# Varying a minibinder against a TetR/AcrR regulator

The target was a TetR/AcrR family transcriptional regulator from the Terrabacteria group.

Target sequence: MVPPVGPGLDSTIASTGPSSTTTKEASVPEDTSRSGRKRQAIVEAATALFLDKGYQGTSMDEIASAAAVSKQTVYKHFADKERLFSAMILGTLTAVAEPFATEIRALTETEDVEKDLGELARSYVAAVLQPRVVQLRRLIISEAGRLPALTRAYYERAPERTLRGLADCFEHLAGRGLLKVDEPPVAAEHFAFLILGRLLDKALFYGLPEPFPEAELNRSAEAGVRVFLAAYRPR

Starting binder: SFKEEAKRILKEILDLLKNPDSSDDQIIAKIKELIKYAEDNPGEPDAKEIVLFSEVLVDLVKDGSSSREYLVIVALLIVP

Predicted structure:
Amino acid sequence: MVPPVGPGLDSTIASTGPSSTTTKEASVPEDTSRSGRKRQAIVEAATALFLDKGYQGTSMDEIASAAAVSKQTVYKHFADKERLFSAMILGTLTAVAEPFATEIRALTETEDVEKDLGELARSYVAAVLQPRVVQLRRLIISEAGRLPALTRAYYERAPERTLRGLADCFEHLAGRGLLKVDEPPVAAEHFAFLILGRLLDKALFYGLPEPFPEAELNRSAEAGVRVFLAAYRPR
Amino acid sequence: SFKEEAKRILKEILDLLKNPDSSDDQIIAKIKELIKYAEDNPGEPDAKEIVLFSEVLVDLVKDGSSSREYLVIVALLIVP
Repeated sequence: MVPPVGPGLDSTIASTGPSSTTTKEASVPEDTSRSGRKRQAIVEAATALFLDKGYQGTSMDEIASAAAVSKQTVYKHFADKERLFSAMILGTLTAVAEPFATEIRALTETEDVEKDLGELARSYVAAVLQPRVVQLRRLIISEAGRLPALTRAYYERAPERTLRGLADCFEHLAGRGLLKVDEPPVAAEHFAFLILGRLLDKALFYGLPEPFPEAELNRSAEAGVRVFLAAYRPR
Repeated sequence: SFKEEAKRILKEILDLLKNPDSSDDQIIAKIKELIKYAEDNPGEPDAKEIVLFSEVLVDLVKDGSSSREYLVIVALLIVP
């Protein structure tokens, strides 16, 4: 498991491995180790504040106070609030995107497409509908008028990247005769939106202070895969 | 095209991150090359985001607390 360096979202979703390698502990300057920990604390505090109060409602002074560091220390790590907000977005995407991307790639070698699509769908709906991930999506949408570049950066690097990965996977599976897919990008959209469906729509309107019950997520994923396979299986 | 050249520079960054013999200074210098390229092309739709995310990657390399594997994952998100 890699050390958690990103924002306050749990990096164990995307990776593993705290700082278990200590071969440098005797020769590593204390400032460097404390600097990395301070940066992480600043990002975690900022993430909590941004999700609670929004971009406009959060100040660098508040972030410094919440992270228990000086304002000078915050500016040492982040030139401004936009850089810190960008770090939060990137860390969140890193924590969620890589495990799912790995699972998509593994599906190209499937020995049981129905079983593995079911597993992928359950992983997808669970990842997207985590409360912190929903909160980030709601925050990005609410800031779209003021921060259009970061809104586009979010969309292009998470939803759109995922759809491209699914499209490539489905094209491979069609080449193996495991699916019948004429338009891989369209099939990817069908898969993703059949699974997320009303649950994502509801989450965007009401927020998600508590996770959906796992059984509800699984039912949505299984129903979506059933419809997908009715349209896309070879016979 | 702008995106094709940005991806070419990104590939060089990824190659350095994956090479255990590369120094942090070599990695940072290559990331700054991508930053300068994006800054020289400010009219391109992705340029600002590439700069912002590349600066975050530089910060992570300088902090020294991230594994090379984690840095690769972050770098993959810089150019859409």

Every structure and binding effect described here was predicted by computation, and none was measured.

## Design 1

We began in the binder's fourth helix with Ile73 to Arg. The isoleucine lay against the target's Thr94 and Glu98. This mutation was computed to be strongly favorable, and the design became the incumbent, our best so far. Arg73 touched only Glu98, whose negative charge probably suited an arginine better than a hydrocarbon.

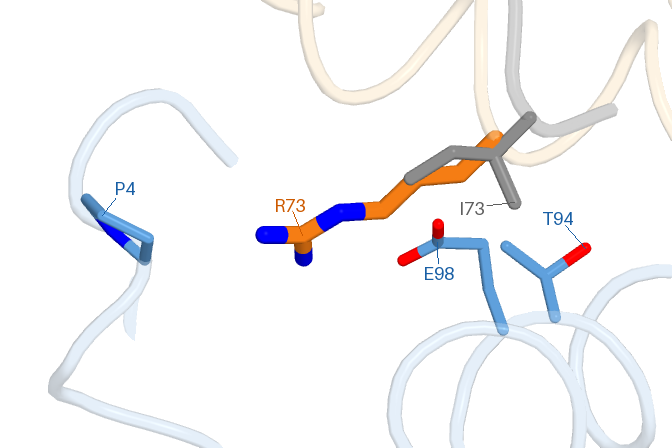
Ile73 to Arg near target Thr94 and Glu98, with the old side chain gray, the new one orange and target residues blue. The close-ups each come from a single predicted structure, whose polar contacts are dashed; a bond that most other predictions lack is treated as absent in the text.

## Design 2

Next door, Val74 to Ala trimmed a side chain touching target Leu90 and Thr94. Computed to be favorable, it joined Arg73 in the incumbent. Ala74 retained only Thr94, but the binder shifted and its Phe53 reached target Ile89. Perhaps the smaller residue let the helices settle better.

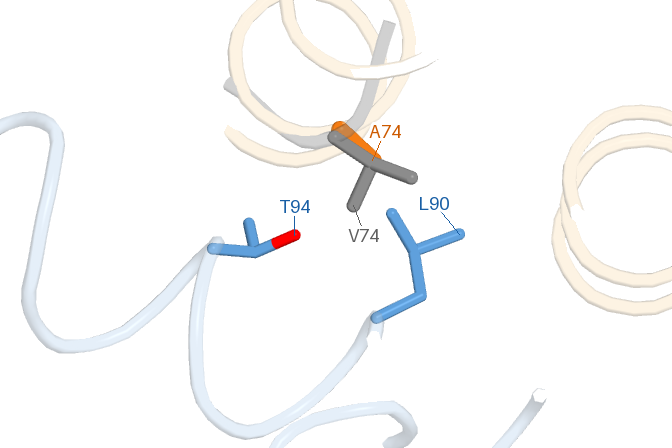
Val74 to Ala beside target Leu90 and Thr94.

## Design 3

In the third helix, Val56 to Trp enlarged a residue resting on target Ala87 and Leu90. The effect was computed to be strongly unfavorable. Tryptophan kept those partners, but binder Phe53 lost target Ile89, and binder Ala74 lost target Thr94, suggesting that the ring propped the surfaces apart.

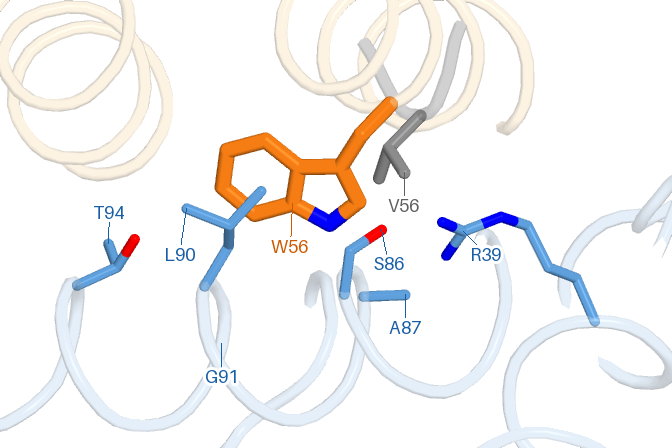
Val56 to Trp among target Ser86, Ala87 and Leu90.

## Design 4

Here Ser22 to Asp accompanied Asp63 to Tyr. The loop serine had no lasting partner, while Asp63 touched target Gly36 and formed a salt bridge with Arg39. The pair was computed to be roughly neutral, so the incumbent stayed. Asp22 remained unengaged, and Tyr63 covered target Ser35, Gly36, Arg39 and His77, possibly trading charge attraction for packing.

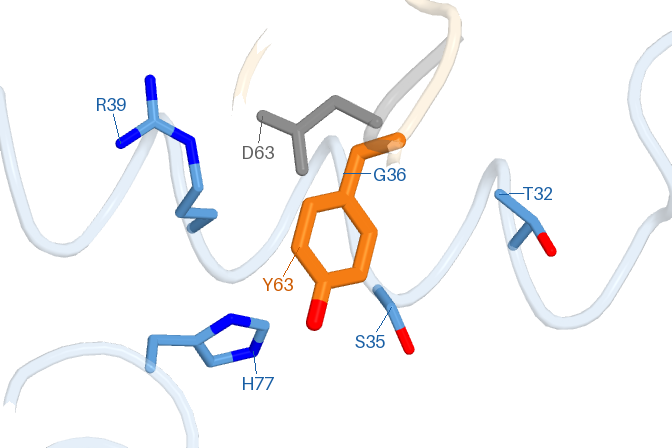
Asp63 to Tyr with target Ser35, Gly36, Arg39 and His77.

## Design 5

Glu49 to Val came with Val56 to Ile. The glutamate touched target Ala149 and Ala153 and paired with Arg152; Val56 met target Ala87 and Leu90. Together they were computed to be strongly unfavorable. The binder could not be placed reliably, leaving no contacts to implicate either mutation.

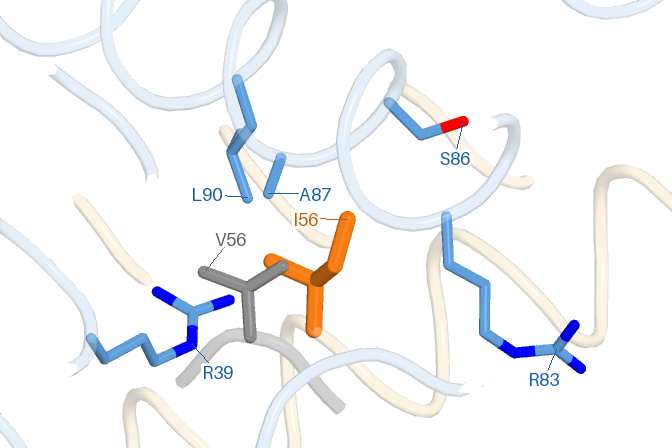
Val56 to Ile near target Ala87 and Leu90.

## Design 6

What about Tyr70 to Gln? The binder's ring lay against target Pro18 and Thr94. Replacing it was computed to be unfavorable. Glutamine only grazed Thr94, the binder moved, and its Asp59 switched salt bridges from target Arg39 to Arg83. The ring had probably helped steady the fourth helix.

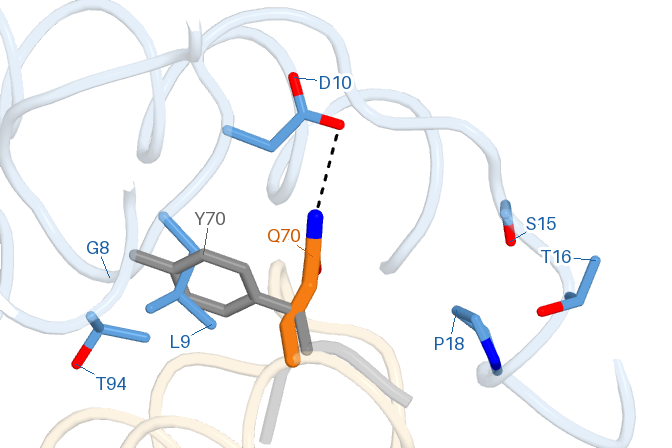
Tyr70 to Gln with target Pro18 and Thr94.

## Design 7

Leu52 to His was paired with Tyr70 to Ser. The leucine contacted target Glu82 and Arg83, the tyrosine Pro18 and Thr94. This combination was computed to be unfavorable. In a shifted arrangement, His52 kept only Arg83 and Ser70 scarcely reached Thr94. Lost aromatic packing again seemed plausible, though histidine may have contributed.

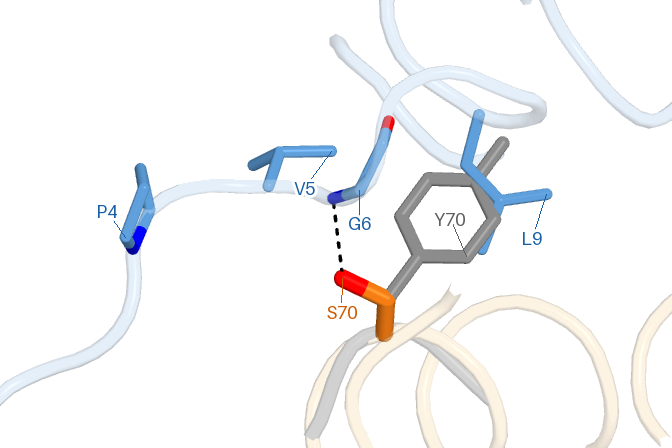
Tyr70 to Ser near target Pro4, Val5 and Leu9, with the old binder superimposed on the new pose.

## Design 8

Ile78 to Lys altered a residue linked to target Arg157 by a backbone hydrogen bond. It was computed to be strongly unfavorable, and no trustworthy complex emerged. Lysine has the same backbone, so that bond offered no explanation; the isoleucine may have supported the binder's own fold.

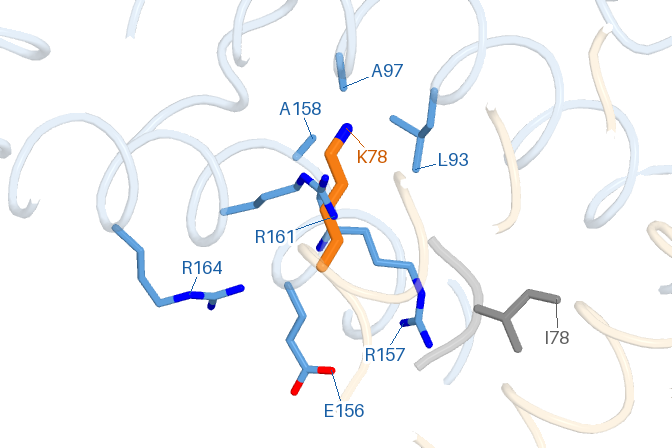
Ile78 to Lys, overlaid on the earlier pose, near target Arg157 and Arg161.

## Design 9

Leu77 to Phe changed a residue nestled among target Leu90, Leu93, Thr94 and Arg161, with a backbone hydrogen bond to Arg157. The swap was computed to make little difference and was not kept. Phenylalanine exchanged Leu90 for target Ala97 and preserved the rest, suggesting room for either hydrophobic shape.

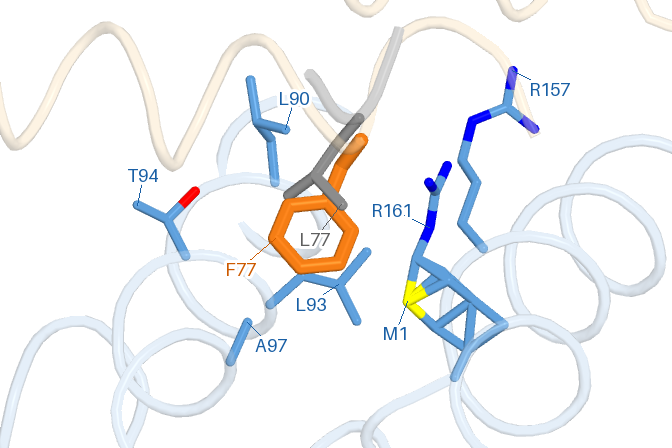
Leu77 to Phe among target Leu90, Leu93, Thr94, Ala97 and Arg161.

## Design 10

Asp63 to Trp revisited the binder's contact with target Gly36 and its salt bridge to Arg39. This was computed to be strongly unfavorable. The binder repositioned, leaving Trp63 without a stable partner. Since tyrosine had been tolerated in design 4, the larger ring seemed a likelier cause than the lost charge.

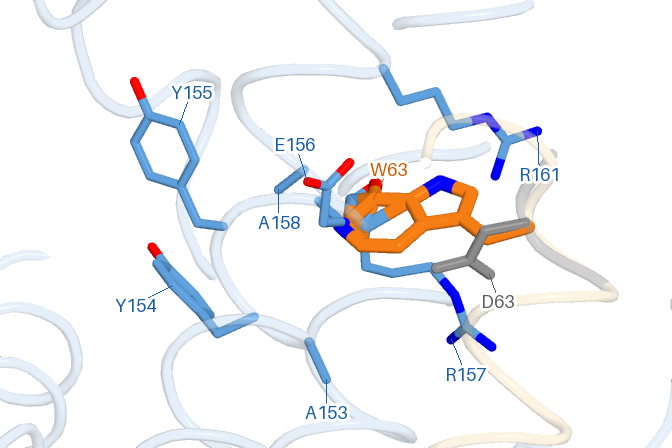
Asp63 to Trp near target Tyr154 and Arg157, with the old binder superimposed on the new pose.

## Design 11

In a binder loop, Ser66 to His replaced a residue that only brushed target Pro18 and Thr22. The result was computed to be about neutral, and the incumbent stood. Histidine skimmed target Gln40 instead, apparently too peripheral to matter.

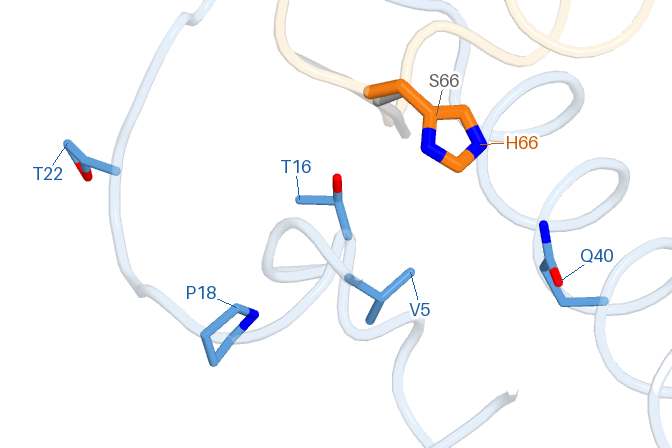
Ser66 to His with target Pro18, Thr22 and Gln40.

## Design 12

Phe53 to Gln exchanged a ring surrounded by target Ser86, Ile89, Leu90, Ala153 and Arg157 for an amide. That was computed to be strongly unfavorable. Gln53 held only Leu90, and the binder shifted, losing salt bridges to target Arg39 and Arg152. The ring had likely served as an anchor.

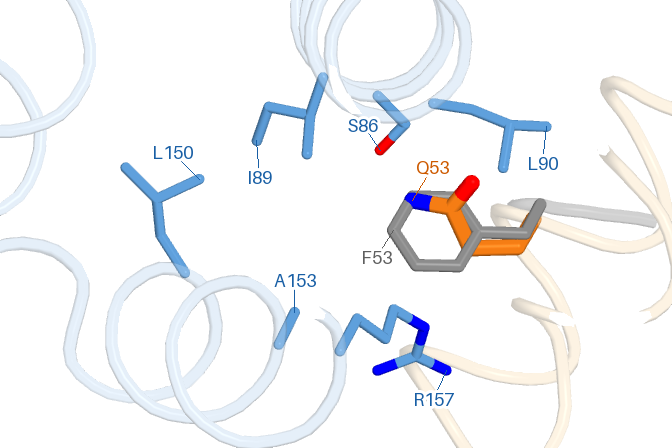
Phe53 to Gln among target Ser86, Ile89, Leu90, Ala153 and Arg157.

## Design 13

Arg68 to Lys preserved the charge at a binder position with no consistent target contact. The mutation was computed to be strongly unfavorable. No dependable placement was found, and the contacts did not explain why.

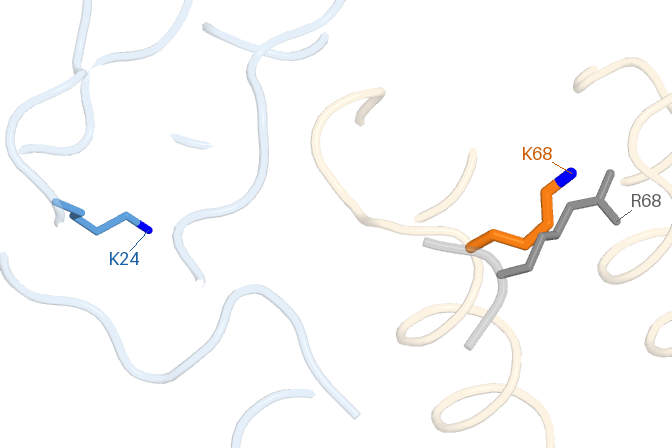
Arg68 to Lys with target Lys24.

## Design 14

Leu52 to His returned alongside Ala74 to Val. The leucine touched target Glu82 and Arg83, and the alanine Thr94. Jointly, they were computed to be strongly unfavorable. Both positions kept their partners, and His52 added a hydrogen bond to target Ser86, but binder Phe53 lost target Ile89. Valine may have undone the gain of design 2, although histidine's share was unresolved.

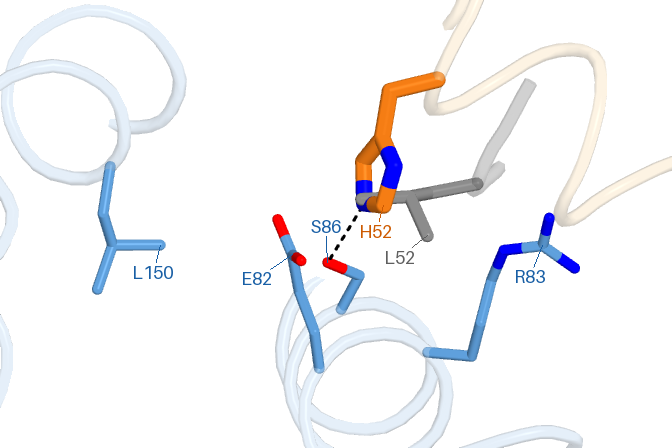
Leu52 to His beside target Glu82, Arg83 and Ser86.

## Design 15

Glu49 to Phe was combined with Arg68 to Trp. The glutamate met target Ala149, Ala153 and Arg152, whereas binder Arg68 had no regular partner. The design was computed to be strongly unfavorable, with no credible bound arrangement. Given design 13, losing Arg68 might have sufficed.

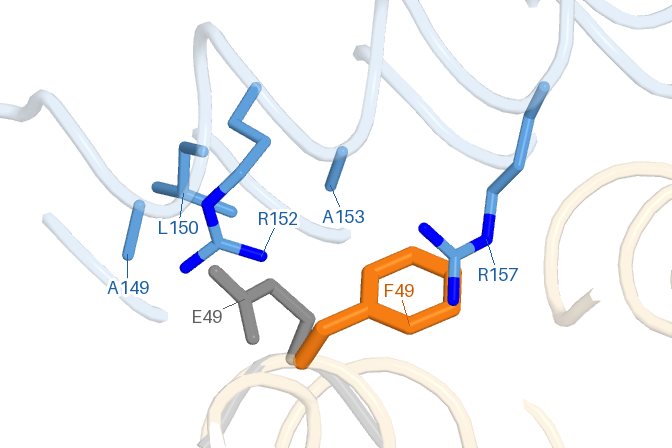
Glu49 to Phe, overlaid on the earlier pose, near target Ala149, Arg152 and Ala153.

## Design 16

Glu49 to Val now came with Leu76 to Arg. Glu49 lay on target Ala149 and Ala153 and bridged to Arg152; Leu76 touched target Glu98 and made a backbone hydrogen bond to Arg161. The pair was computed to be favorable, and both entered the incumbent.

Val49 gave up the salt bridge but kept the alanines. Arg76 retained leucine's contacts, though near the like charge of target Arg105. Nonpolar packing at the alanines, attraction to Glu98, or both may have helped. In hindsight, this cast suspicion on Ile56 in design 5.

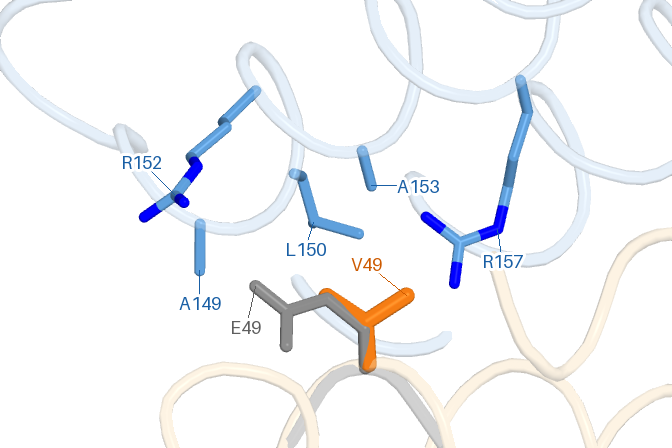
Glu49 to Val beside target Ala149, Arg152 and Ala153.

## Design 17

Ser67 to Arg lengthened a binder loop residue in faint contact with target Pro18. Computed to be essentially neutral, it was set aside. Arginine lay against target Pro18 and Ser20, perhaps too flexible a stretch to reward packing.

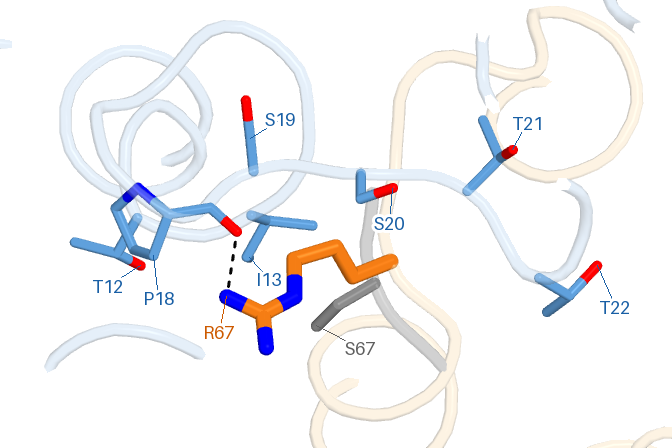
Ser67 to Arg near target Pro18 and Ser20.

## What the predictions favored

Design 16 was the best overall, carrying Glu49 to Val, Ile73 to Arg, Val74 to Ala and Leu76 to Arg. Relative to the start, this set was computed to be strongly favorable.

Final binder: SFKEEAKRILKEILDLLKNPDSSDDQIIAKIKELIKYAEDNPGEPDAKVIVLFSEVLVDLVKDGSSSREYLVRAARLIVP

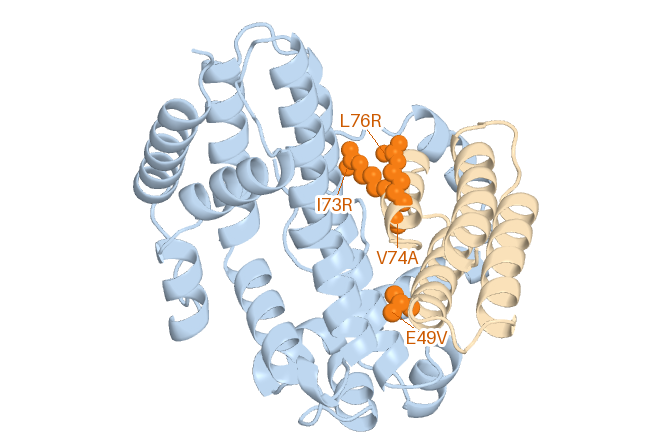
The final complex, with the target pale blue, the binder pale orange and mutated side chains as orange spheres.

The predictions favored a hydrophobic center around target Leu90 and Thr94. On the binder, that meant aromatic Phe53 and Tyr70, leucine or phenylalanine at 77, and compact Val56 and Ala74. Around that center, they favored arginine at binder position 73, facing target Glu98, and Arg76 and Val49 as a pair. Binder Asp63 complemented target Arg39, with tyrosine apparently tolerated there.

They argued against tryptophan at binder positions 56 or 63, smaller polar residues in place of the rings at 53 and 70, and lysine at 78. Arg68 was best left alone, for reasons unclear, and enlarging loop residues 66 or 67 brought no predicted gain.